The target was a CENP-V/GFA domain-containing protein from Gammaproteobacteria.

Target sequence: MYLGKCLCGEVEVTIEGEISDIIHCHCSLCRKNSCTAYATNGFVNSADFSVTKGQDKLSQFSVKPGRRRYFCQLCGSPVFSSNSDDVSRIRLRLGILDSDIVERPISHNFVSSKASWEQLDAELPRYDGFEPNRK

Starting binder sequence: GGYFYDEAYIRSLSDAELRREARHFVAVLRSLHAAEMKDYISLELLEEMAEELLDPDSEESLPARLIRFAQRLERALGPAAEYFSDQIDSV

Backbone model:
């Protein structure tokens, strides 16, 4: 089980399962969403994911109709996103977790959009778009 | 469907919900245009398309206008449509 909370502690989440397809996303929208050089995100089955505190403190912004990002309305911490054509999973912002994460990132994605001031390590595969076999 | 829309989803929303999501989508596209889309679609065309989509006096339903907006965007982006759709879906 993984436990997480936003910066101010008013939103809390639990993950009762594994995190899959952990990647570093360098696209310009992910950089704006996280306000970092890249975002680190993973899939979690919706049945394993719970907002255990502060559900009423979550606000949302749709990046297109049907794809919503959720964040704490008090402190701004991004928490997860959802997609109407895949309701069985949410896309978690791994930085929200307080627990140590045993799964590891598998790639850097959208590297043609990476911040010019960021220098990548050499160990993970790099892709111009999504990683192969993304389910 | 296409890269930038899901017709069943669009038709499932109230007008107020869909209008809010359409405004947000336009805002996202302006950001993406400034970062990466300039070579594929002019800002003038994108803004003209947005004005038609968000026109409060239009006689056409908002779902129909949003579907047409998404289809025009896909045609303008051509082979790059999948790349930009995937960027939006990465958020």
């Amino acid at each position: 089980m993984y436990l997480g909370k936003c910066l101010c502690g008013e939103v809390e989440v639990t993950i009762e399962g594994e995190i899959s397809d952990i990647i570093h996303c360098h696209c310009s929208l992910c950089r704006k969403n996280s306000c970092t050089a890249y975002a680190t995100n993973g899939f979690v089955n919706s049945a394993d994911f719970s907002v255990t505190k502060g559900q009423d403190k979550l606000s949302q912004f749709s990046v297109k109709p049907g794809r919503r990002r959720y964040f704490c309305q008090l402190c701004g911490s991004p928490v997860f996103s959802s997609n109407s054509d895949d309701v069985s999973r949410i896309r978690l912002r791994l930085g929200i977790l307080d627990s140590d994460i045993v799964e590891r990132p598998i790639s850097h994605n959208f590297v043609s959009s990476k911040a010019s001031w960021e220098q990548l390590d050499a160990e993970l595969p790099r892709y111009d778009g999504f990683e192969p076999n993304r389910k | 469907g296409g890269y930038f829309y899901d017709e069943a989803y669009i038709r499932s929303l109230s007008d107020a919900e869909l209008r809010r999501e359409a405004r947000h989508f336009v805002a996202v596209l302006r950001s993406l245009h400034a970062a990466e889309m300039k070579d594929y679609i002019s800002l003038e065309l994108l803004e003209e398309m947005a004005e038609e989509l968000l026109d409060p006096d239009s006689e056409e339903s908002l779902p129909a206008r949003l579907i047409r907006f998404a289809q025009r965007l896909e045609r303008a982006l051509g082979p790059a449509a999948e790349y930009f759709s995937d960027q939006i879906d990465s958020v």

All structures and binding outcomes described here were computed, not measured.

The first variant, D86Q, replaced an aspartate in binder helix 5 that lay against target Phe110 and Phe130. Predicted binding was unchanged, and the starting design remained the parent. Glutamine met the same two rings, which suggested that this contact did not need a negative charge.

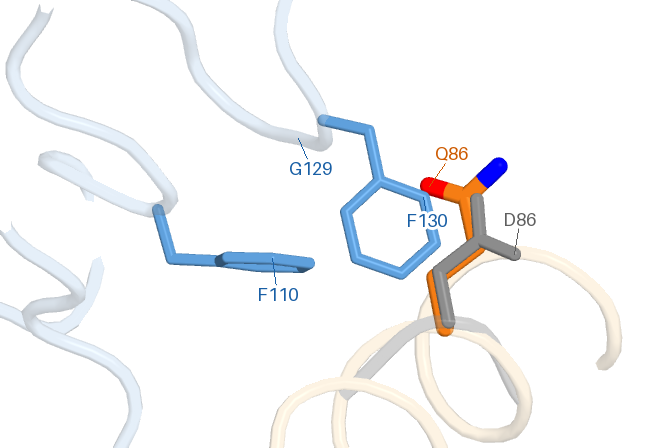
D86Q beside target Phe110 and Phe130, with the old side chain in gray, the new one in orange and target residues in blue. Only one of the repeated predictions is pictured each time, with dashes for its possible hydrogen bonds; the discussion ignores those that don't recur across predictions.

H24V+V91Q altered a helix 2 histidine that rested on target Phe61, along with the C-terminal valine. That valine touched target Leu29, Asn33 and Val63, and its backbone hydrogen-bonded to target Ser81 and Arg93. Computed binding went down sharply. Binder Val24 only grazed the target, while Gln91 kept just the backbone bond to target Arg93. Loss of nonpolar contact at either position could have been responsible.

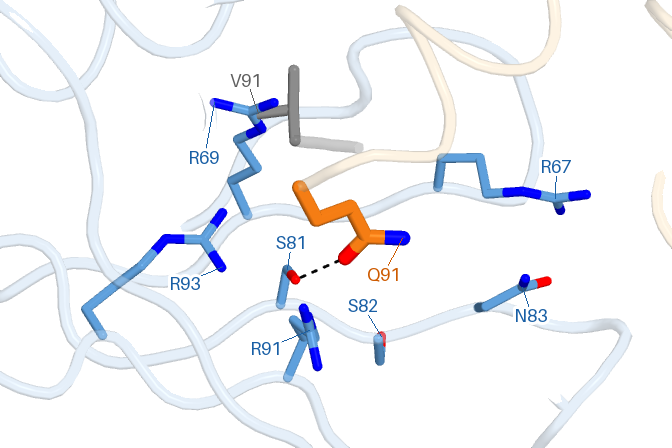
V91Q with target residues including Arg67, Ser81 and Arg93.

In H24Y+F25E, both replacements fell in helix 2, where the histidine contacted target Phe61 and the phenylalanine covered target Lys64 and Pro65. The variant underperformed in silico. Both new side chains kept those partners and a few contacts appeared elsewhere, so the contacts did not explain the decline. One possibility was the cost of partly burying a carboxylate where a ring had been.

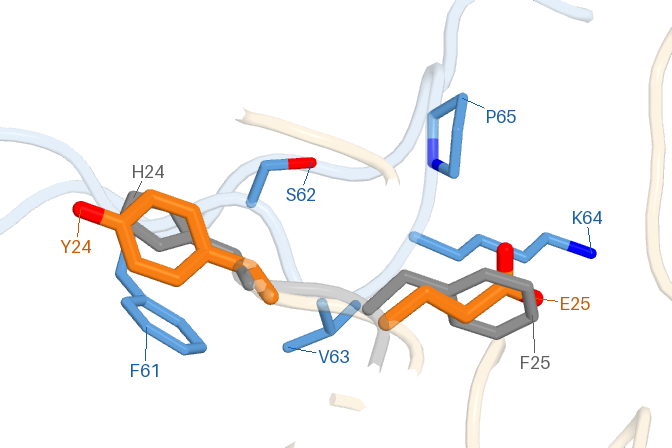
H24Y+F25E along the target stretch from Phe61 to Pro65.

E21R reversed the charge of a helix 2 glutamate that formed a salt bridge with target Arg68, hydrogen-bonded to target Ser62 and the Gly66 backbone, and touched target Pro65. Predicted binding was greatly reduced. The arginine still leaned on target Ser62 but made none of those polar bonds, and binder Tyr9 lost its hydrogen bond to target Arg68. Putting a positive charge beside that target arginine probably disrupted the whole network.

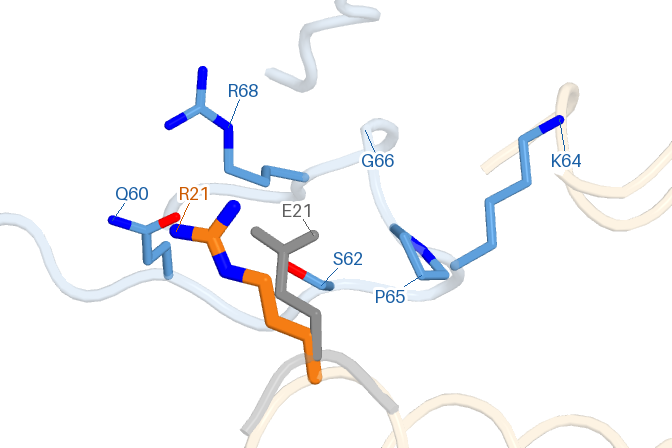
E21R among target Ser62, Pro65, Gly66 and Arg68.

L32I+E36K changed a helix 2 leucine in contact with target Leu29 and a loop glutamate hydrogen-bonded to target Ser113. Computed binding held level, and the parent was kept. Isoleucine preserved the contact with target Leu29, and lysine lay along target Ser112 and Ser113. Binder Tyr83 lost a hydrogen bond to target Ser113 while binder Gln87 gained one to target Ser28, so small changes may have cancelled out.

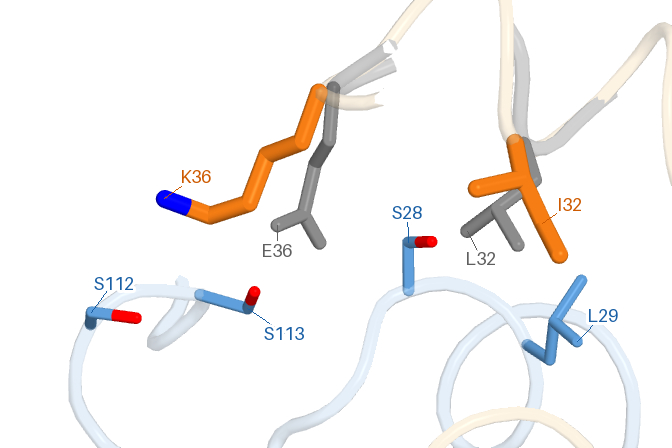
L32I+E36K near target Ser28, Leu29, Ser112 and Ser113.

R20K+V91R involved a helix 2 arginine that just brushed target Gln60 and the terminal valine seated against target Leu29, Asn33 and Val63. Computed binding went down. The lysine found no stable partner. The new arginine left the valine's site for target Phe43 and Asn83, forming a salt bridge with target Asp86 but also approaching the like charge of target Arg89. These contacts apparently could not make up for the vacated site, though neither replacement was tested alone.

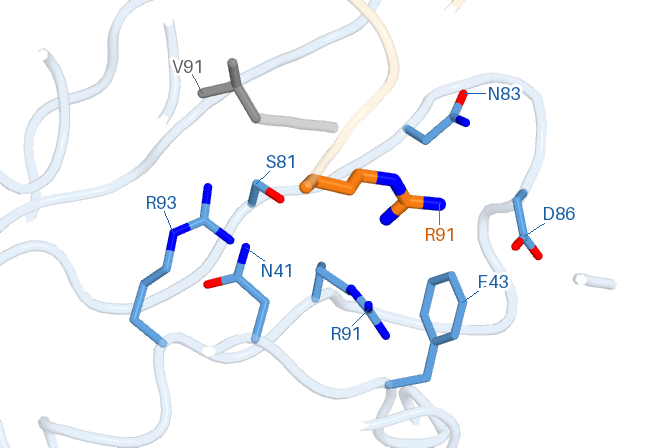
V91R with target residues including Phe43, Asn83 and Asp86.

L66I exchanged a helix 4 leucine that touched target Pro65 for its isomer. The variant matched the parent in silico and was not carried forward. Isoleucine hardly reached the proline, which suggested that the leucine's contact had contributed little or was offset by a new hydrogen bond from binder Asp6 to target Ser84.

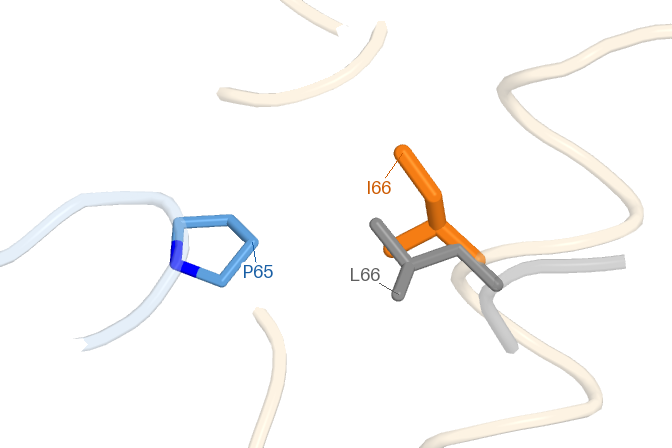
L66I next to target Pro65.

F25W+V28L enlarged two helix 2 residues, the phenylalanine over target Lys64 and Pro65 and the valine among target Leu29, Phe61 and Val63. Predicted binding was essentially unchanged, so the parent stayed. Both positions kept their partners and tryptophan also reached target Val63, but binder Tyr3 and Glu21 each lost a hydrogen bond. The patch seemed to accept larger nonpolar groups without rewarding them.

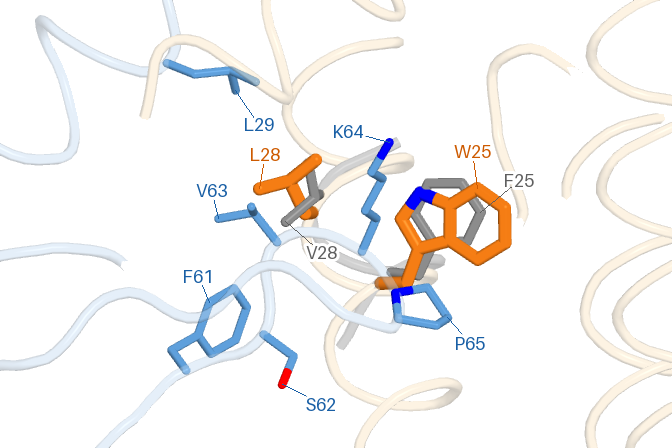
F25W+V28L against target Leu29, Phe61, Val63, Lys64 and Pro65.

V28I+Q87N lengthened the same valine, beside target Leu29, Phe61 and Val63, and shortened a helix 5 glutamine lying on target Cys27 and Phe110. Computed binding stayed about the same, and neither replacement was kept. Each new residue retained its predecessor's contacts, consistent with some latitude in size at both sites.

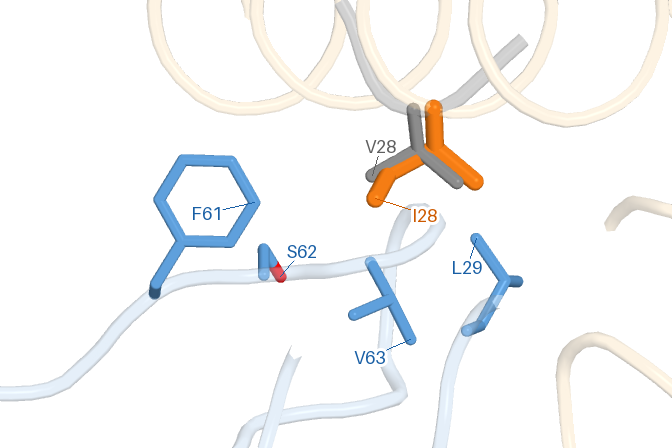
V28I among target Leu29, Phe61 and Val63.

F25M+L32K replaced the helix 2 ring over target Lys64 and Pro65 together with the leucine next to target Leu29. The variant underperformed by a wide margin in silico. The binder could not be placed reliably on the target, so no new contacts could be assigned. Removing the ring or bringing a charge to a nonpolar contact may have undermined the docking of helix 2.

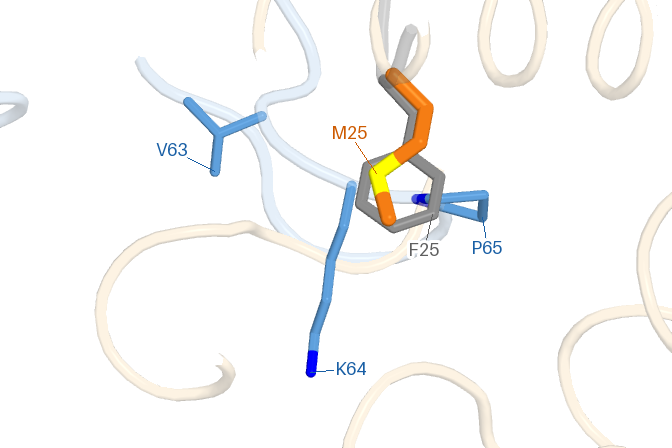
F25M, laid onto the parent's pose, beside target Val63, Lys64 and Pro65.

F25V+D89W again changed the phenylalanine on target Lys64 and Pro65, this time with a helix 5 aspartate that paired with target Lys64 and bonded through its backbone to target Arg67. Computed binding went down steeply. The modelled arrangement was too uncertain to interpret. Both original residues had engaged target Lys64, so losing the ring and the salt bridge together was a plausible cause.

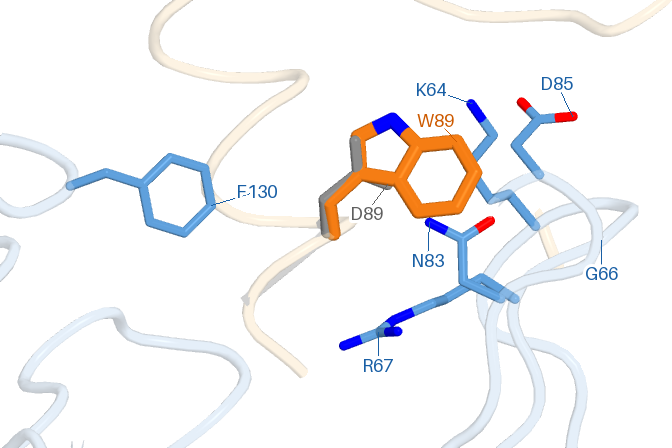
D89W with target residues including Lys64, Arg67 and Phe130.

H24E put an acid in place of the helix 2 histidine resting on target Phe61. Predicted binding was improved, and this variant became the parent. Glutamate maintained the ring contact and hydrogen-bonded to both the side chain and backbone of target Ser62, while binder Glu21 gave up its own bond to that serine. The gain likely came from adding a polar hold on the target strand without sacrificing packing.

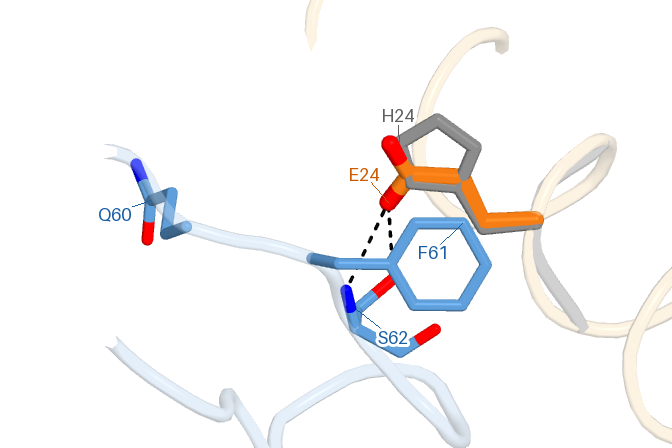
H24E beside target Gln60, Phe61 and Ser62.

D6N+L66Y changed a loop aspartate that sat near the like charge of target Asp85 and the helix 4 leucine on target Pro65. Computed binding went up, and both replacements joined H24E in the parent. Asparagine touched and hydrogen-bonded to target Asp85, while tyrosine lay on target Pro65, now also contacted by binder Ile10. Relief of charge repulsion and fuller enclosure of the proline were both reasonable explanations, but this variant could not separate them.

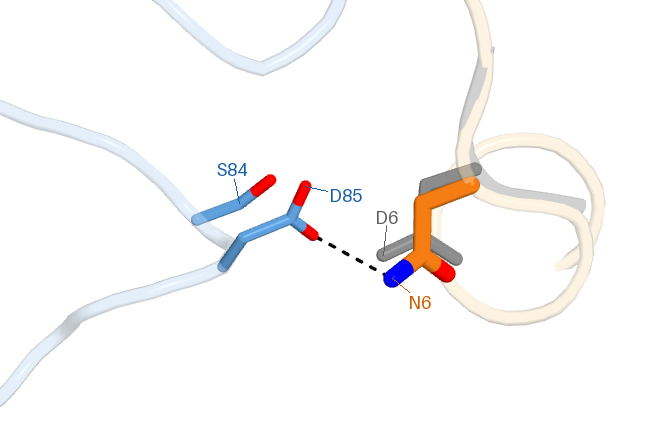
D6N near target Ser84 and Asp85.

N6L substituted leucine for the loop asparagine that hydrogen-bonded to target Asp85. Predicted binding was reduced, so asparagine stayed. Leucine still touched the aspartate but had no side-chain donor to offer it. As a single replacement, this supported a preference for a polar partner beside that carboxylate.

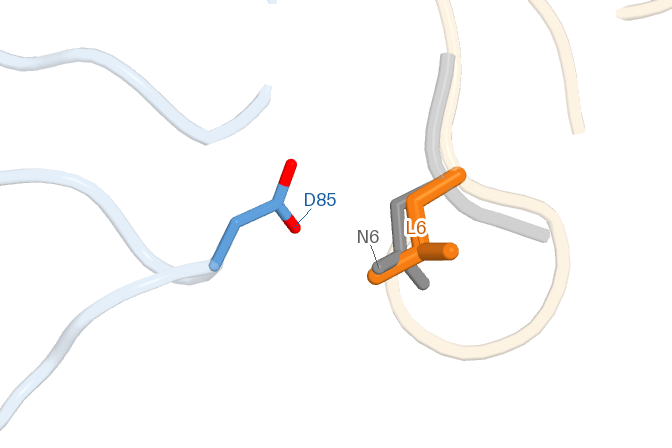
N6L next to target Asp85.

Q87M replaced the helix 5 glutamine that met target Cys27 and Phe110. The variant performed on a par with the parent in silico and was set aside. Methionine made the same contacts, although binder Asp86 lost touch with target Phe110. The amide therefore appeared dispensable here.

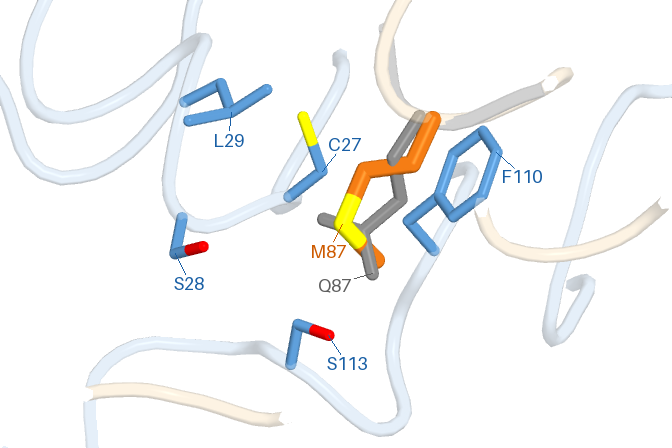
Q87M with target residues including Cys27 and Phe110.

S31R+Y66D changed a helix 2 serine that scarcely reached target Leu29 and Lys32, plus the helix 4 tyrosine on target Pro65. Computed binding went down, and the parent was retained. Arginine lay against target Lys32, but aspartate made only glancing contact with the proline, and binder Ile10 lost it too. Uncovering the proline may have caused the decline, although placing arginine beside a lysine could also have contributed.

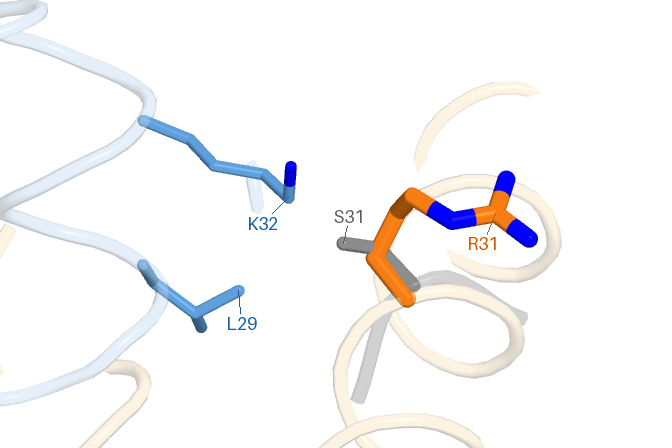
S31R near target Leu29 and Lys32.

V28T introduced a hydroxyl at the helix 2 valine surrounded by target Leu29, Phe61 and Val63. Predicted binding was unchanged, and valine remained. Threonine lost target Phe61 but kept the other two partners and hydrogen-bonded to the backbone of target Val63, apparently an even trade.

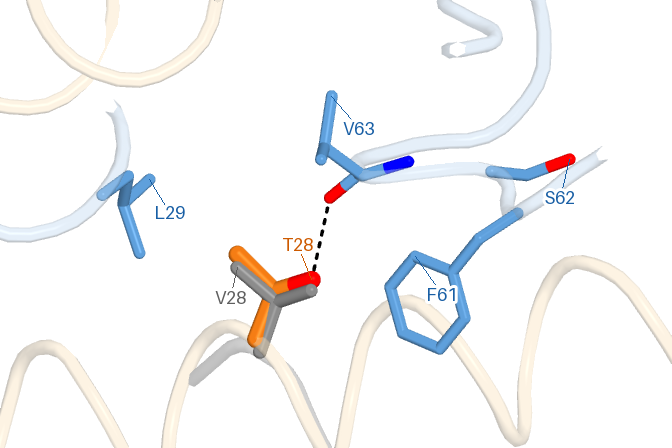
V28T among target Leu29, Phe61, Ser62 and Val63.

The best design overall carried D6N+H24E+L66Y. It far outperformed the starting binder in silico, and its interface was predicted with confidence.

Final binder sequence: GGYFYNEAYIRSLSDAELRREAREFVAVLRSLHAAEMKDYISLELLEEMAEELLDPDSEESLPARYIRFAQRLERALGPAAEYFSDQIDSV

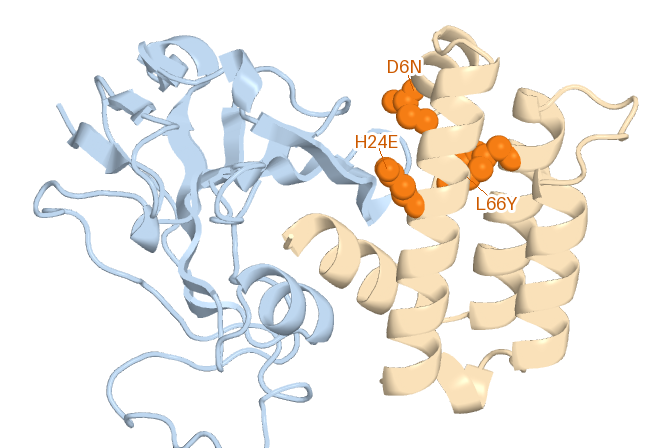
The whole final complex, with the target in pale blue, the binder in pale orange and side chains that differ from the start as orange spheres.

Taken together, the predictions favored a binder that held the target stretch from Phe61 to Arg68 with both acidic and nonpolar side chains. Glutamate suited binder position 21, opposite target Arg68, and position 24, opposite target Ser62. Around target Pro65, the preferred arrangement combined binder Tyr9 and Ile10 with aromatic rings at positions 25 and 66, although the evidence for those rings came from paired replacements. At binder position 6, a neutral hydrogen-bond donor was favored beside target Asp85. Near the binder's C-terminus, paired variants argued for keeping Asp89 against target Lys64 and the small, nonpolar Val91 against target Leu29 and Val63.

Binder position 28 tolerated valine, isoleucine, leucine or threonine, and positions 86 and 87, facing target Phe110, accepted the alternatives tried with no predicted gain. The clearest things to avoid were a positive charge at binder position 21 and leucine at position 6. With less certainty, the predictions also disfavored long polar residues at 91, loss of the ring at 25, lysine at 32, aspartate at 66 and tryptophan at 89.